The starting design is a nanobody set against a PqqD family protein from Bacillaceae.

Target sequence: MLLNEELARDCFYQVNKENTCKELNSQMYIWNQQNNTYYKIGEIGTVIWEYCKYPISEQQIVAMLMEDYEVSKEECEQQVEYFLAELLADNLLVKVDLKGCLE

Starting nanobody: EVQLVESGGGLVQAGGSLRLFCAASGFTFSNYEDAWLRQAPGKRREWVATIFDDGDTEYADSVKDRFTISRDNAKNTVSLQMNSLKPEDTAIYFCARLVPLGIPFAGWGYFYWGQGTQVTVSS

The two are predicted to dock like this:
């Protein structure tokens, strides 16, 4: 019903800029002051994080990864979806209404 | 169950030295990334030093050349040698170890840390 209709919309994601970040050895370290937790994101995760510095959709992330890495579309979609959900749950990403920004 | 236990904290005069120890247990693999963090009263928890799985190290600018992180995998311990201590080094020091989550695709994880050990540097 309502959830299914929102799943039909493009969902855009952007890094939550309130967290402190440091890149070291092509990997990203993130301090979330609100939950007092220190995170690490590896090389491919850091690429995704860099894409998310500007609003981007899951489909765009998958497309960009498949240009640079040898991975099946199905595996890439599953892993990107899982990763974005984990980052959202810990407030490292936020959802962005791109329609509001473009209009 | 995983555990990190810090020790070696105490009271020391400015210019002095301390060595902190972190005993790790319950981790089942041998490739670790470990760090020390510290938190002064009323301040944010601050990164101090990291030792990577290959043995490379990195330090916060405020402690570089004064502090040395090391790891003894045979004893499952991480150490922080602190020299030329200053009053601003006063804090609770926490040992932390990376706990991987998910699959290697994104390299996602968080640092588990212990209860900390108090270091007090008197002027």
């Amino acid at each position: 019903m309502l959830l299914n209709e929102e799943l039909a919309r493009d969902c855009f994601y952007q890094v939550n800029k309130e967290n402190t970040c440091k890149e070291l050895n092509s990997q990203m370290y993130i301090w979330n002051q609100q939950n007092n937790t220190y995170y690490k994101i590896g090389e491919i995760g850091t690429v995704i994080w860099e894409y998310c510095k500007y609003p981007i959709s899951e489909q765009q992330i998958v497309a960009m990864l498949m240009e640079d890495y040898e991975v099946s579309k199905e595996e890439c979609e599953q892993q990107v979806e899982y990763f974005l959900a984990e980052l959202l749950a810990d407030n490292l990403l936020v959802k962005v209404d791109l329609k509001g920004c473009l209009e | 169950e995983v555990q990190l236990v810090e020790s070696g904290g105490g009271l020391v005069q400015a210019g002095g030295s301390l060595r902190l120890f972190c005993a790790a247990s319950g981790f089942t693999f041998s490739n670790y990334e470990d760090a020390w963090l510290r938190q002064a009263p009323g301040k944010r928890r601050e990164w101090v030093a990291t030792i990577f799985d290959d043995g490379d190290t990195e330090y916060a600018d405020s402690v570089k050349d004064r502090f040395t992180i090391s790891r003894d995998n045979a004893k499952n311990t991480v150490s922080l040698q602190m020299n030329s201590l200053k009053p601003e080094d006063t804090a609770i020091y926490f040992c932390a170890r990376l706990v991987p989550l998910g699959i290697p695709f994104a390299g996602w994880g968080y640092f588990y840390w212990g209860q900390g050990t108090q270091v007090t540097v008197s002027s």

Every structure and every verdict on binding here is computed, not measured. Numbering runs sequentially along each chain, not by an antibody scheme. Target residues are always marked as such, and all others belong to the binder.

CDR3 supplies most of the interface. G109 and F111 form backbone hydrogen bonds along a strand, with target K40 and Y38, while A106 and G107 bond to the backbone of target G42. F105 rests against helical target residues I44, L65 and Q79, and W108 lies between strand and helix, among target Y39, I41, F83, E86, L87 and L92. From CDR1, E33 makes a salt bridge with target K40 and a hydrogen bond to target Y29.

Each step edits the incumbent, meaning the best design so far, and is judged against it.

Problem: How does the starting design respond to E58F/A106R/F111W?

Solution: Predicted affinity falls sharply. The variant has no reliable pose, so only the old contacts offer clues. A106 sat against target F83 with its backbone bonded to target G42 and G45, a close fit that may leave no room for arginine. The other edits could also contribute.

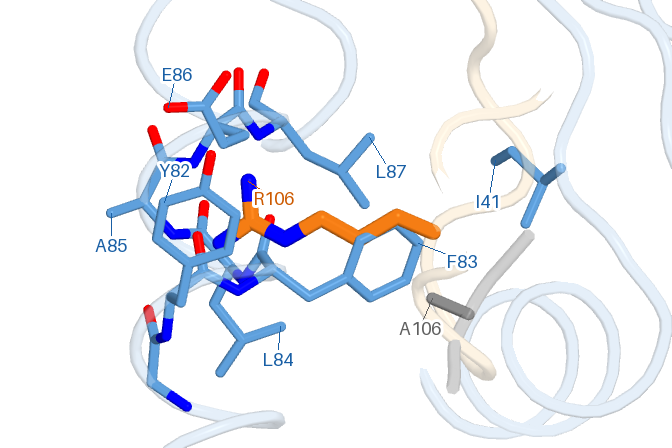
A106R overlaid on the earlier pose near target I41, F83 and E86, with the old side chain gray, the new one orange and target residues blue. Here and below, any dashes link polar atoms that lie close in one sampled model; some don't hold up in repeat predictions, and the text doesn't count them.

Problem: What follows from L98Q/A106I/F111M?

Solution: Predicted binding is weaker, and the placement is uncertain. L98 touched target K40, and F111 lay against target Y29 and Y38. Losing that aromatic ring, or crowding position 106 with a branched side chain, might be responsible, but the edits cannot be separated.

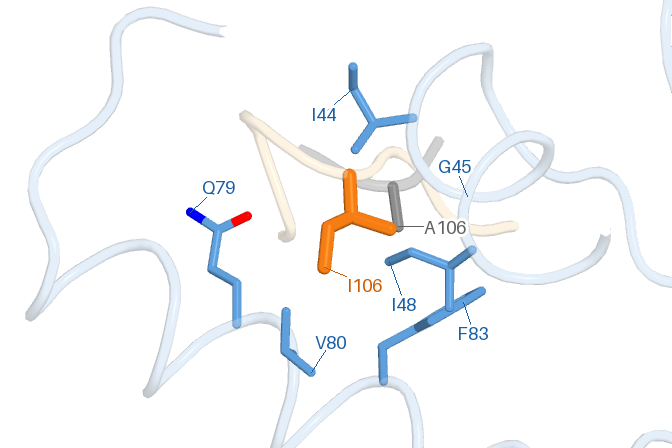
A106I beside target I44, G45, Q79 and F83.

Problem: What does adding a hydroxyl through F105Y do?

Solution: It brings a predicted loss. No dependable pose emerges, but the original ring lay against target I44 and L65, where a hydroxyl may lack space or a hydrogen-bonding partner.

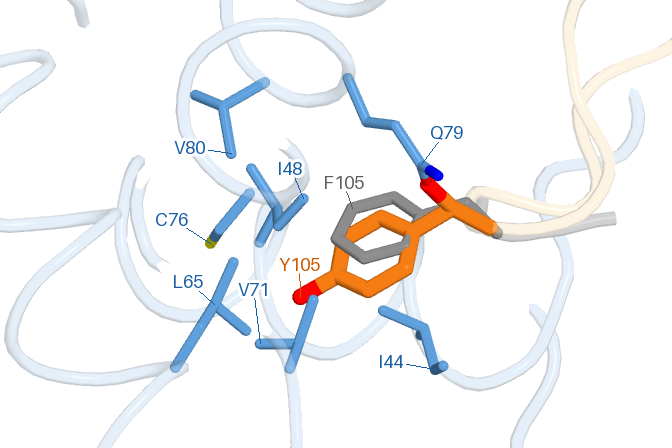
F105Y among target I44, L65, V71 and Q79.

Problem: How does L98D/G107Y/F111W compare with the incumbent?

Solution: It is less likely to bind, by the model. Aspartate could in principle pair with target K40, but there is no trustworthy pose to show it. The step also enlarges two residues whose backbones bonded to target G42 and Y38, so the cause stays open.

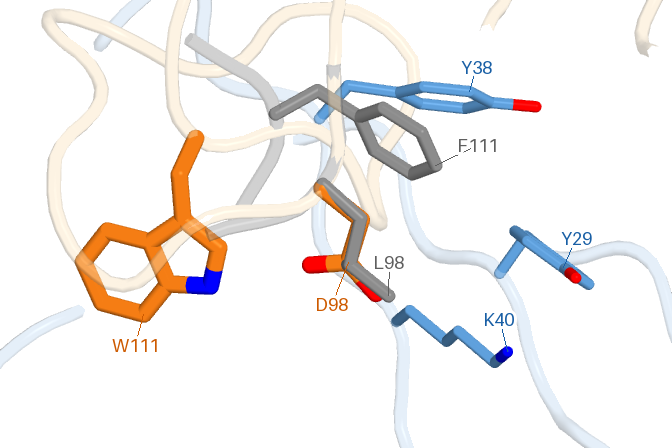
F111W and L98D overlaid on the earlier pose, near target Y29, Y38 and K40.

Problem: Where does A106S/W108Y/F111V leave the design?

Solution: The modelled interface deteriorates, with no settled pose. Serine adds polarity beside target F83, while tyrosine and valine shrink two large side chains that met target Y39 and Y38. Reduced nonpolar contact is a plausible shared cause.

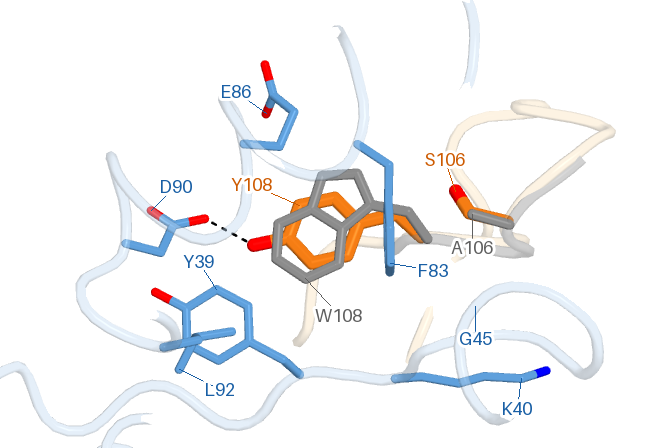
W108Y and A106S with target Y39, G45, F83 and E86.

Problem: What is the effect of L101R in CDR3?

Solution: Predicted affinity rises, and L101R is carried forward. Leucine had no lasting contact with the target, whereas arginine forms a salt bridge with target E86. W108 loses touch with target L92, but pairing a positive charge with this acidic helix appears to outweigh that.

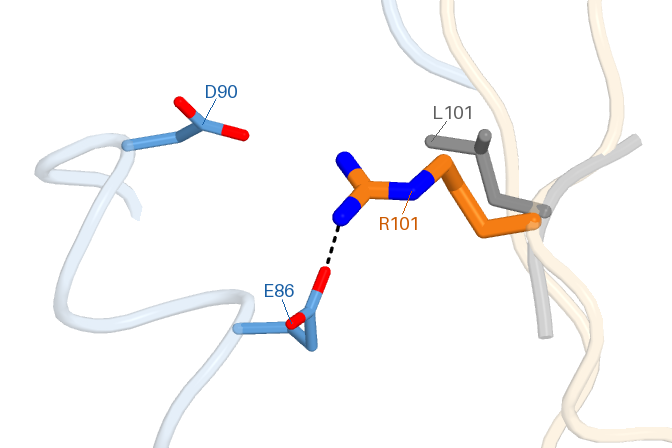
L101R near target E86 and D90.

Problem: What happens with R101Y at the same position?

Solution: Predicted binding weakens, so arginine stays. The new geometry is unresolved, but tyrosine cannot reproduce the salt bridge to target E86. Together with the leucine result, this suggests that charge matters here more than bulk.

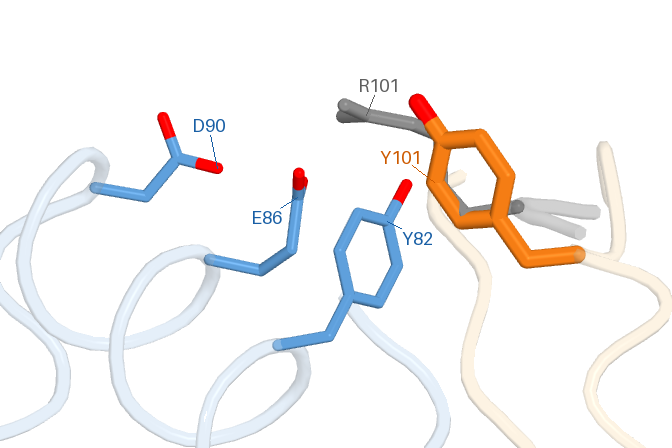
R101Y near target Y82, E86 and D90.

Problem: How does R101Y/P104A/F105L fare?

Solution: The predicted loss is large, and no pose is convincing. Besides giving up the charge facing target E86, the variant loses the ring against target I44 and L65. P104 had no stable contact but may have shaped the loop, so either added edit could deepen the loss.

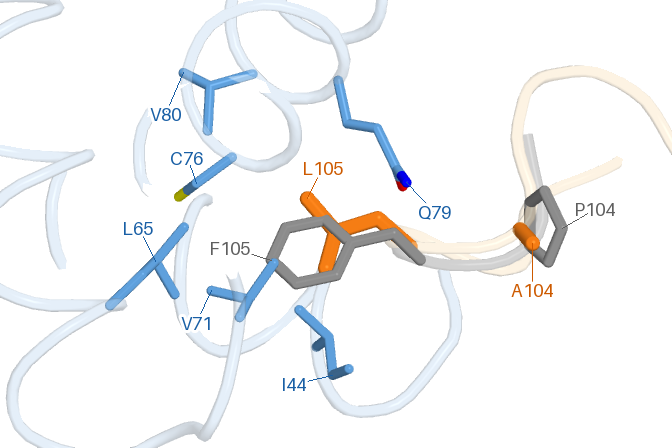
F105L and P104A with target I44, L65, C76 and Q79.

Problem: Does shortening the CDR1 acid through E33D matter?

Solution: Yes, predicted affinity falls. Aspartate keeps the charge but is one methylene shorter, and may not reach target Y29 and K40 together. The model cannot place this variant firmly enough to check.

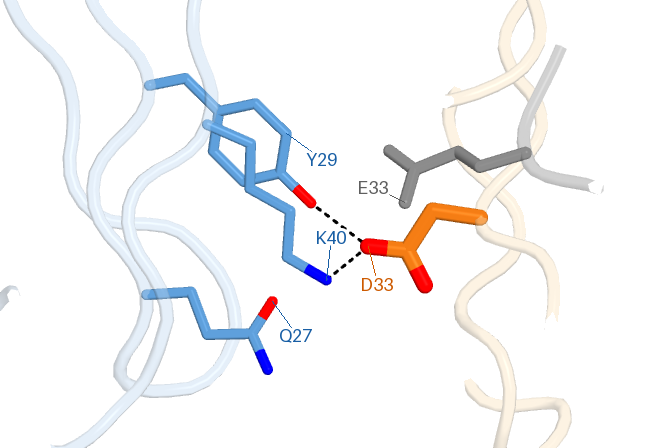
E33D beside target Q27, Y29 and K40.

Problem: What comes of F105L/W108L/F111Y?

Solution: The design is less likely to bind, by the model, and its pose is unclear. Leucines replace the rings against target I44 and F83, and a hydroxyl is added to the ring that met target Y29 and Y38. No single edit can be blamed.

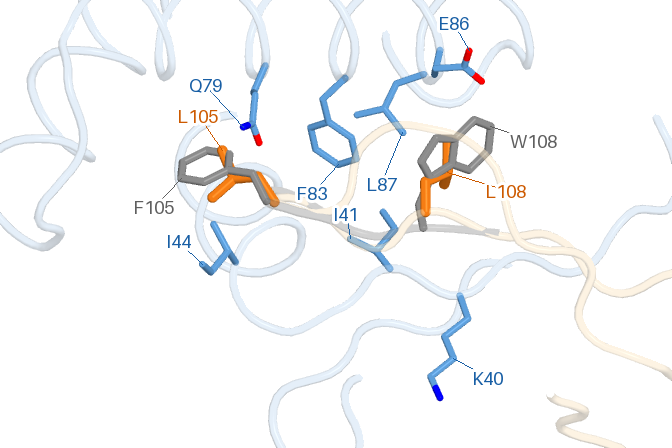
W108L and F105L among target I41, I44, Q79 and F83.

Problem: How does the incumbent take F52Q/R101N/F111L?

Solution: Predicted binding is much weaker. F52 only grazed the target, so likelier causes are the lost charge opposite target E86 and the lost ring beside target Y29 and Y38. No reliable pose is available to confirm this.

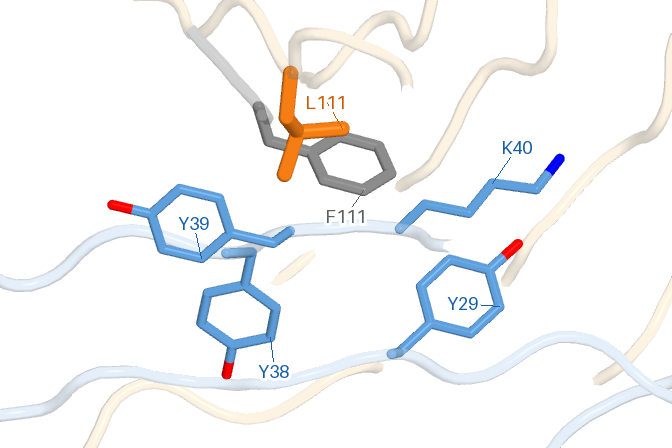
F111L beside target Y29, Y38, Y39 and K40.

Problem: What does F52P do in CDR2?

Solution: Predicted affinity is about unchanged, and the incumbent stays. Phenylalanine brushed target L24, N25 and Y29. Proline makes no persistent contact, while E58 gains a hydrogen bond to target N25. The ring at 52 seems to contribute little.

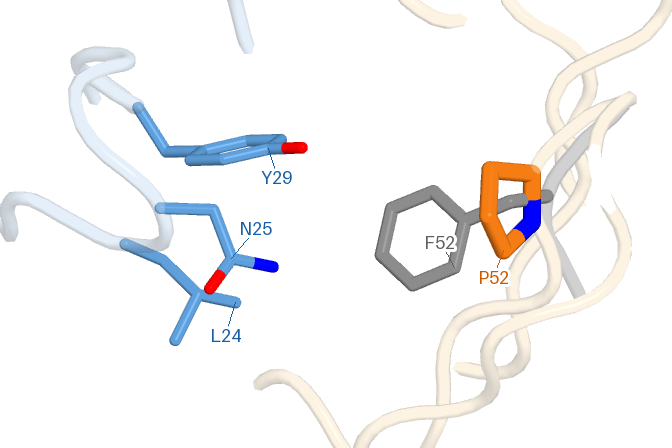
F52P near target L24, N25 and Y29.

Problem: What is the result of E58Y/G107F/Y110Q?

Solution: The modelled interface improves, and all three edits are kept. Y58 still lies against target L24, F107 retains the backbone bond to target G42, and Q110 touches target T37 as well as Y39. Elsewhere, F105 reaches target V71 and C76, R45 gains a backbone hydrogen bond with target Y38, and I103 leaves target Y82. The benefit may come from this broader reseating, and cannot be assigned to one edit.

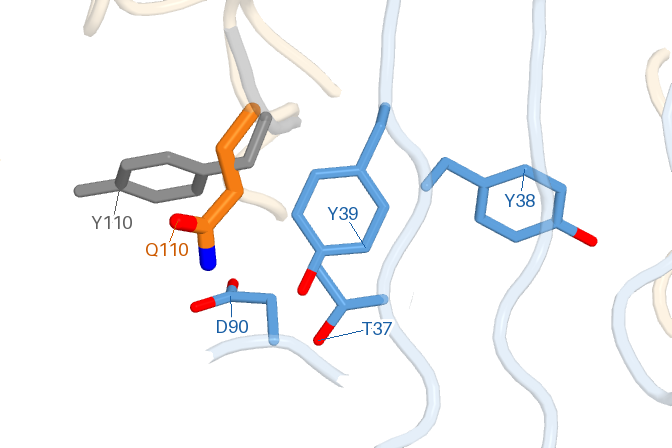
Y110Q beside target T37, Y38 and Y39.

Problem: How does E33A/F105L/G109D affect this incumbent?

Solution: Predicted affinity drops steeply, leaving no credible pose. Alanine cannot make the bonds of E33 to target Y29 and K40, and leucine offers the helices less surface than F105. Aspartate also adds a side chain where G109 paired closely with the backbone of target K40. Any of these could hurt.

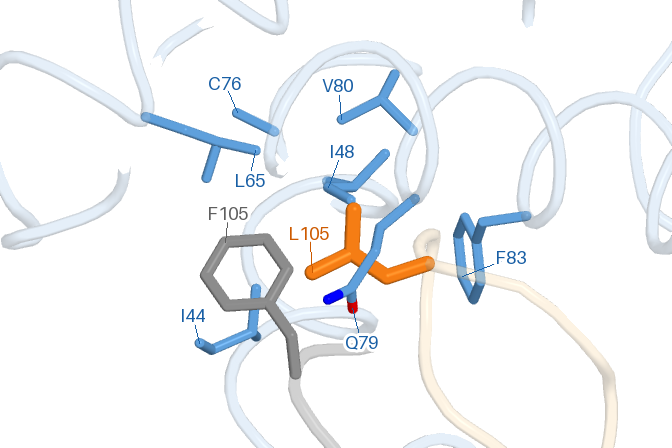
F105L overlaid on the earlier pose, among target I44, L65, C76 and Q79.

Problem: What happens when I103G removes a CDR3 side chain?

Solution: There is a large predicted gain, and I103G joins the incumbent. Isoleucine rested on target Q79, which glycine scarcely reaches. F105 gains target Y69 but loses target C76, and the bond between R45 and target Y38 disappears. These contacts do not explain so large an effect, though glycine may let the loop bend with less strain.

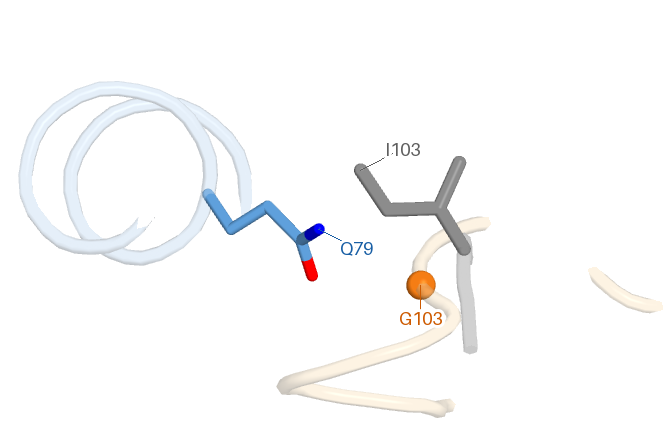
I103G beside target Q79.

Problem: How does E33D behave in this changed background?

Solution: It again gives a predicted loss. D33 keeps the salt bridge with target K40, but loses both the packing against that lysine and the hydrogen bond to target Y29. This supports the idea that glutamate's length matters alongside its charge.

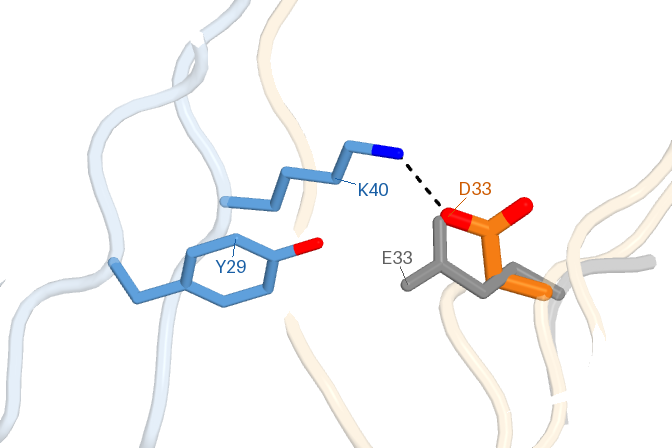
E33D with target Y29 and K40.

Problem: What does W108L do on its own?

Solution: Predicted binding holds roughly level, and the edit is not adopted. Leucine still meets target Y39, F83, E86 and L87, though not target I41. F107 now contacts target K40 and I41, and G103 gains a backbone hydrogen bond to target Q79, which may compensate for the smaller side chain.

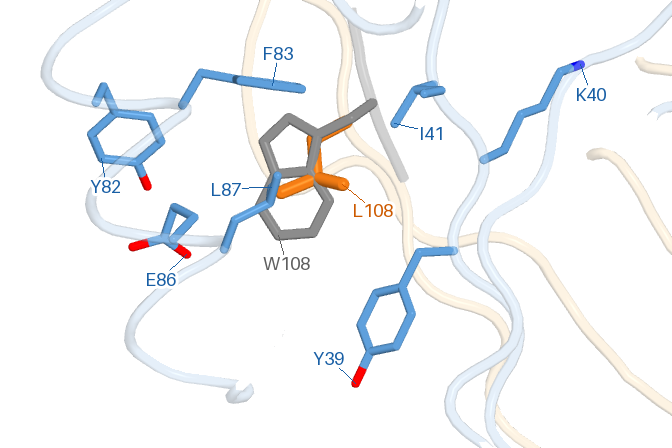
W108L among target Y39, I41, F83, E86 and L87.

Problem: How does the interface respond to F111S?

Solution: The modelled interface deteriorates badly. Serine keeps the backbone pairing and some contact with target Y38, and even adds a hydrogen bond to its backbone. However, the packing on target Y29 and Y39 is gone, and other contacts shift, with W47 leaving target Y38 and F105 leaving target Y69. An extra polar bond apparently cannot replace a ring seated among tyrosines.

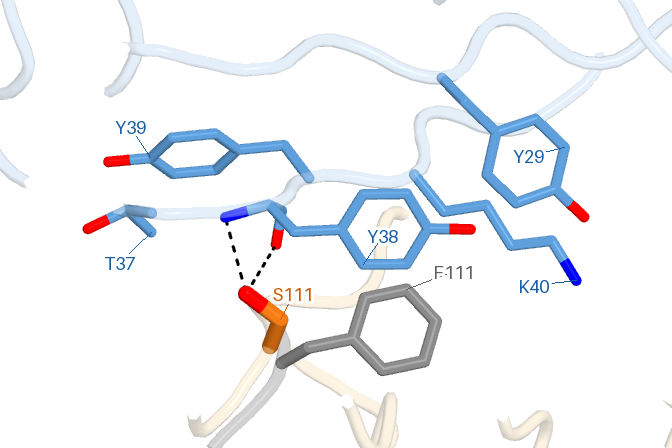
F111S beside target Y29, Y38 and Y39.

Problem: What follows from W108R?

Solution: The design is far less likely to bind, by the model. Arginine abandons tryptophan's contacts and lies against target K40 and G42, bonding backbone to backbone with the former. R101 and F105 lose their backbone hydrogen bonds with target Y82 and Q79. Since leucine was tolerated, the site probably needs nonpolar character more than a ring.

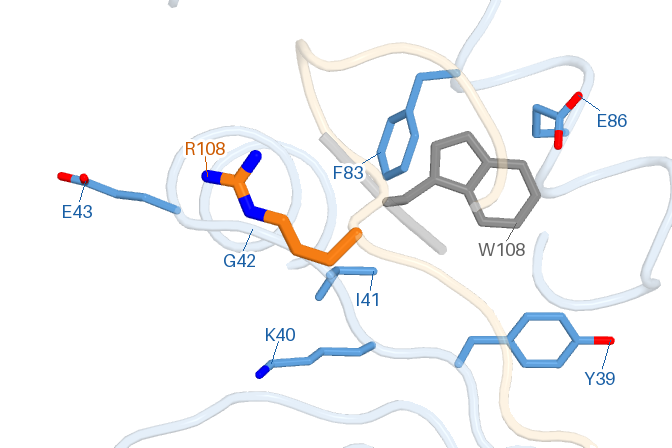
W108R with target Y39, K40, G42, F83 and E86.

The best design overall carries E58Y/L101R/I103G/G107F/Y110Q. Its predicted binding is far stronger than that of the start, and its interface is modelled with moderate confidence.

Final nanobody: EVQLVESGGGLVQAGGSLRLFCAASGFTFSNYEDAWLRQAPGKRREWVATIFDDGDTYYADSVKDRFTISRDNAKNTVSLQMNSLKPEDTAIYFCARLVPRGGPFAFWGQFYWGQGTQVTVSS

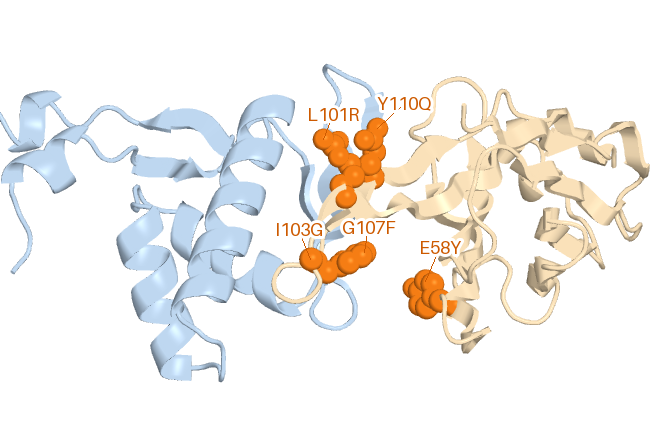
The final complex, with the target pale blue, the binder pale orange and side chains that differ from the start as orange spheres.

For this target, the predictions favor a CDR3 that pairs its backbone with target Y38, K40 and G42 while setting nonpolar side chains against the strands and helices. They favor phenylalanine at 111, among target Y29, Y38 and Y39, and at 105, against target I44, L65, Y69 and V71. Position 108 accepts tryptophan or leucine beside target F83 and L87. Around this core, long charged side chains do best, with E33 reaching target K40 and Y29, and R101 pairing with target E86 and, in the final model, D90. Glycine is strongly preferred to isoleucine at 103, and Y58, F107 and Q110 are supported only as a group.

The predictions argue against arginine at 108, serine at 111, tyrosine at 101 or 105, and a shortened acid at 33. Keeping A106 and G109 small also looks prudent, although their replacements were tested only alongside other edits.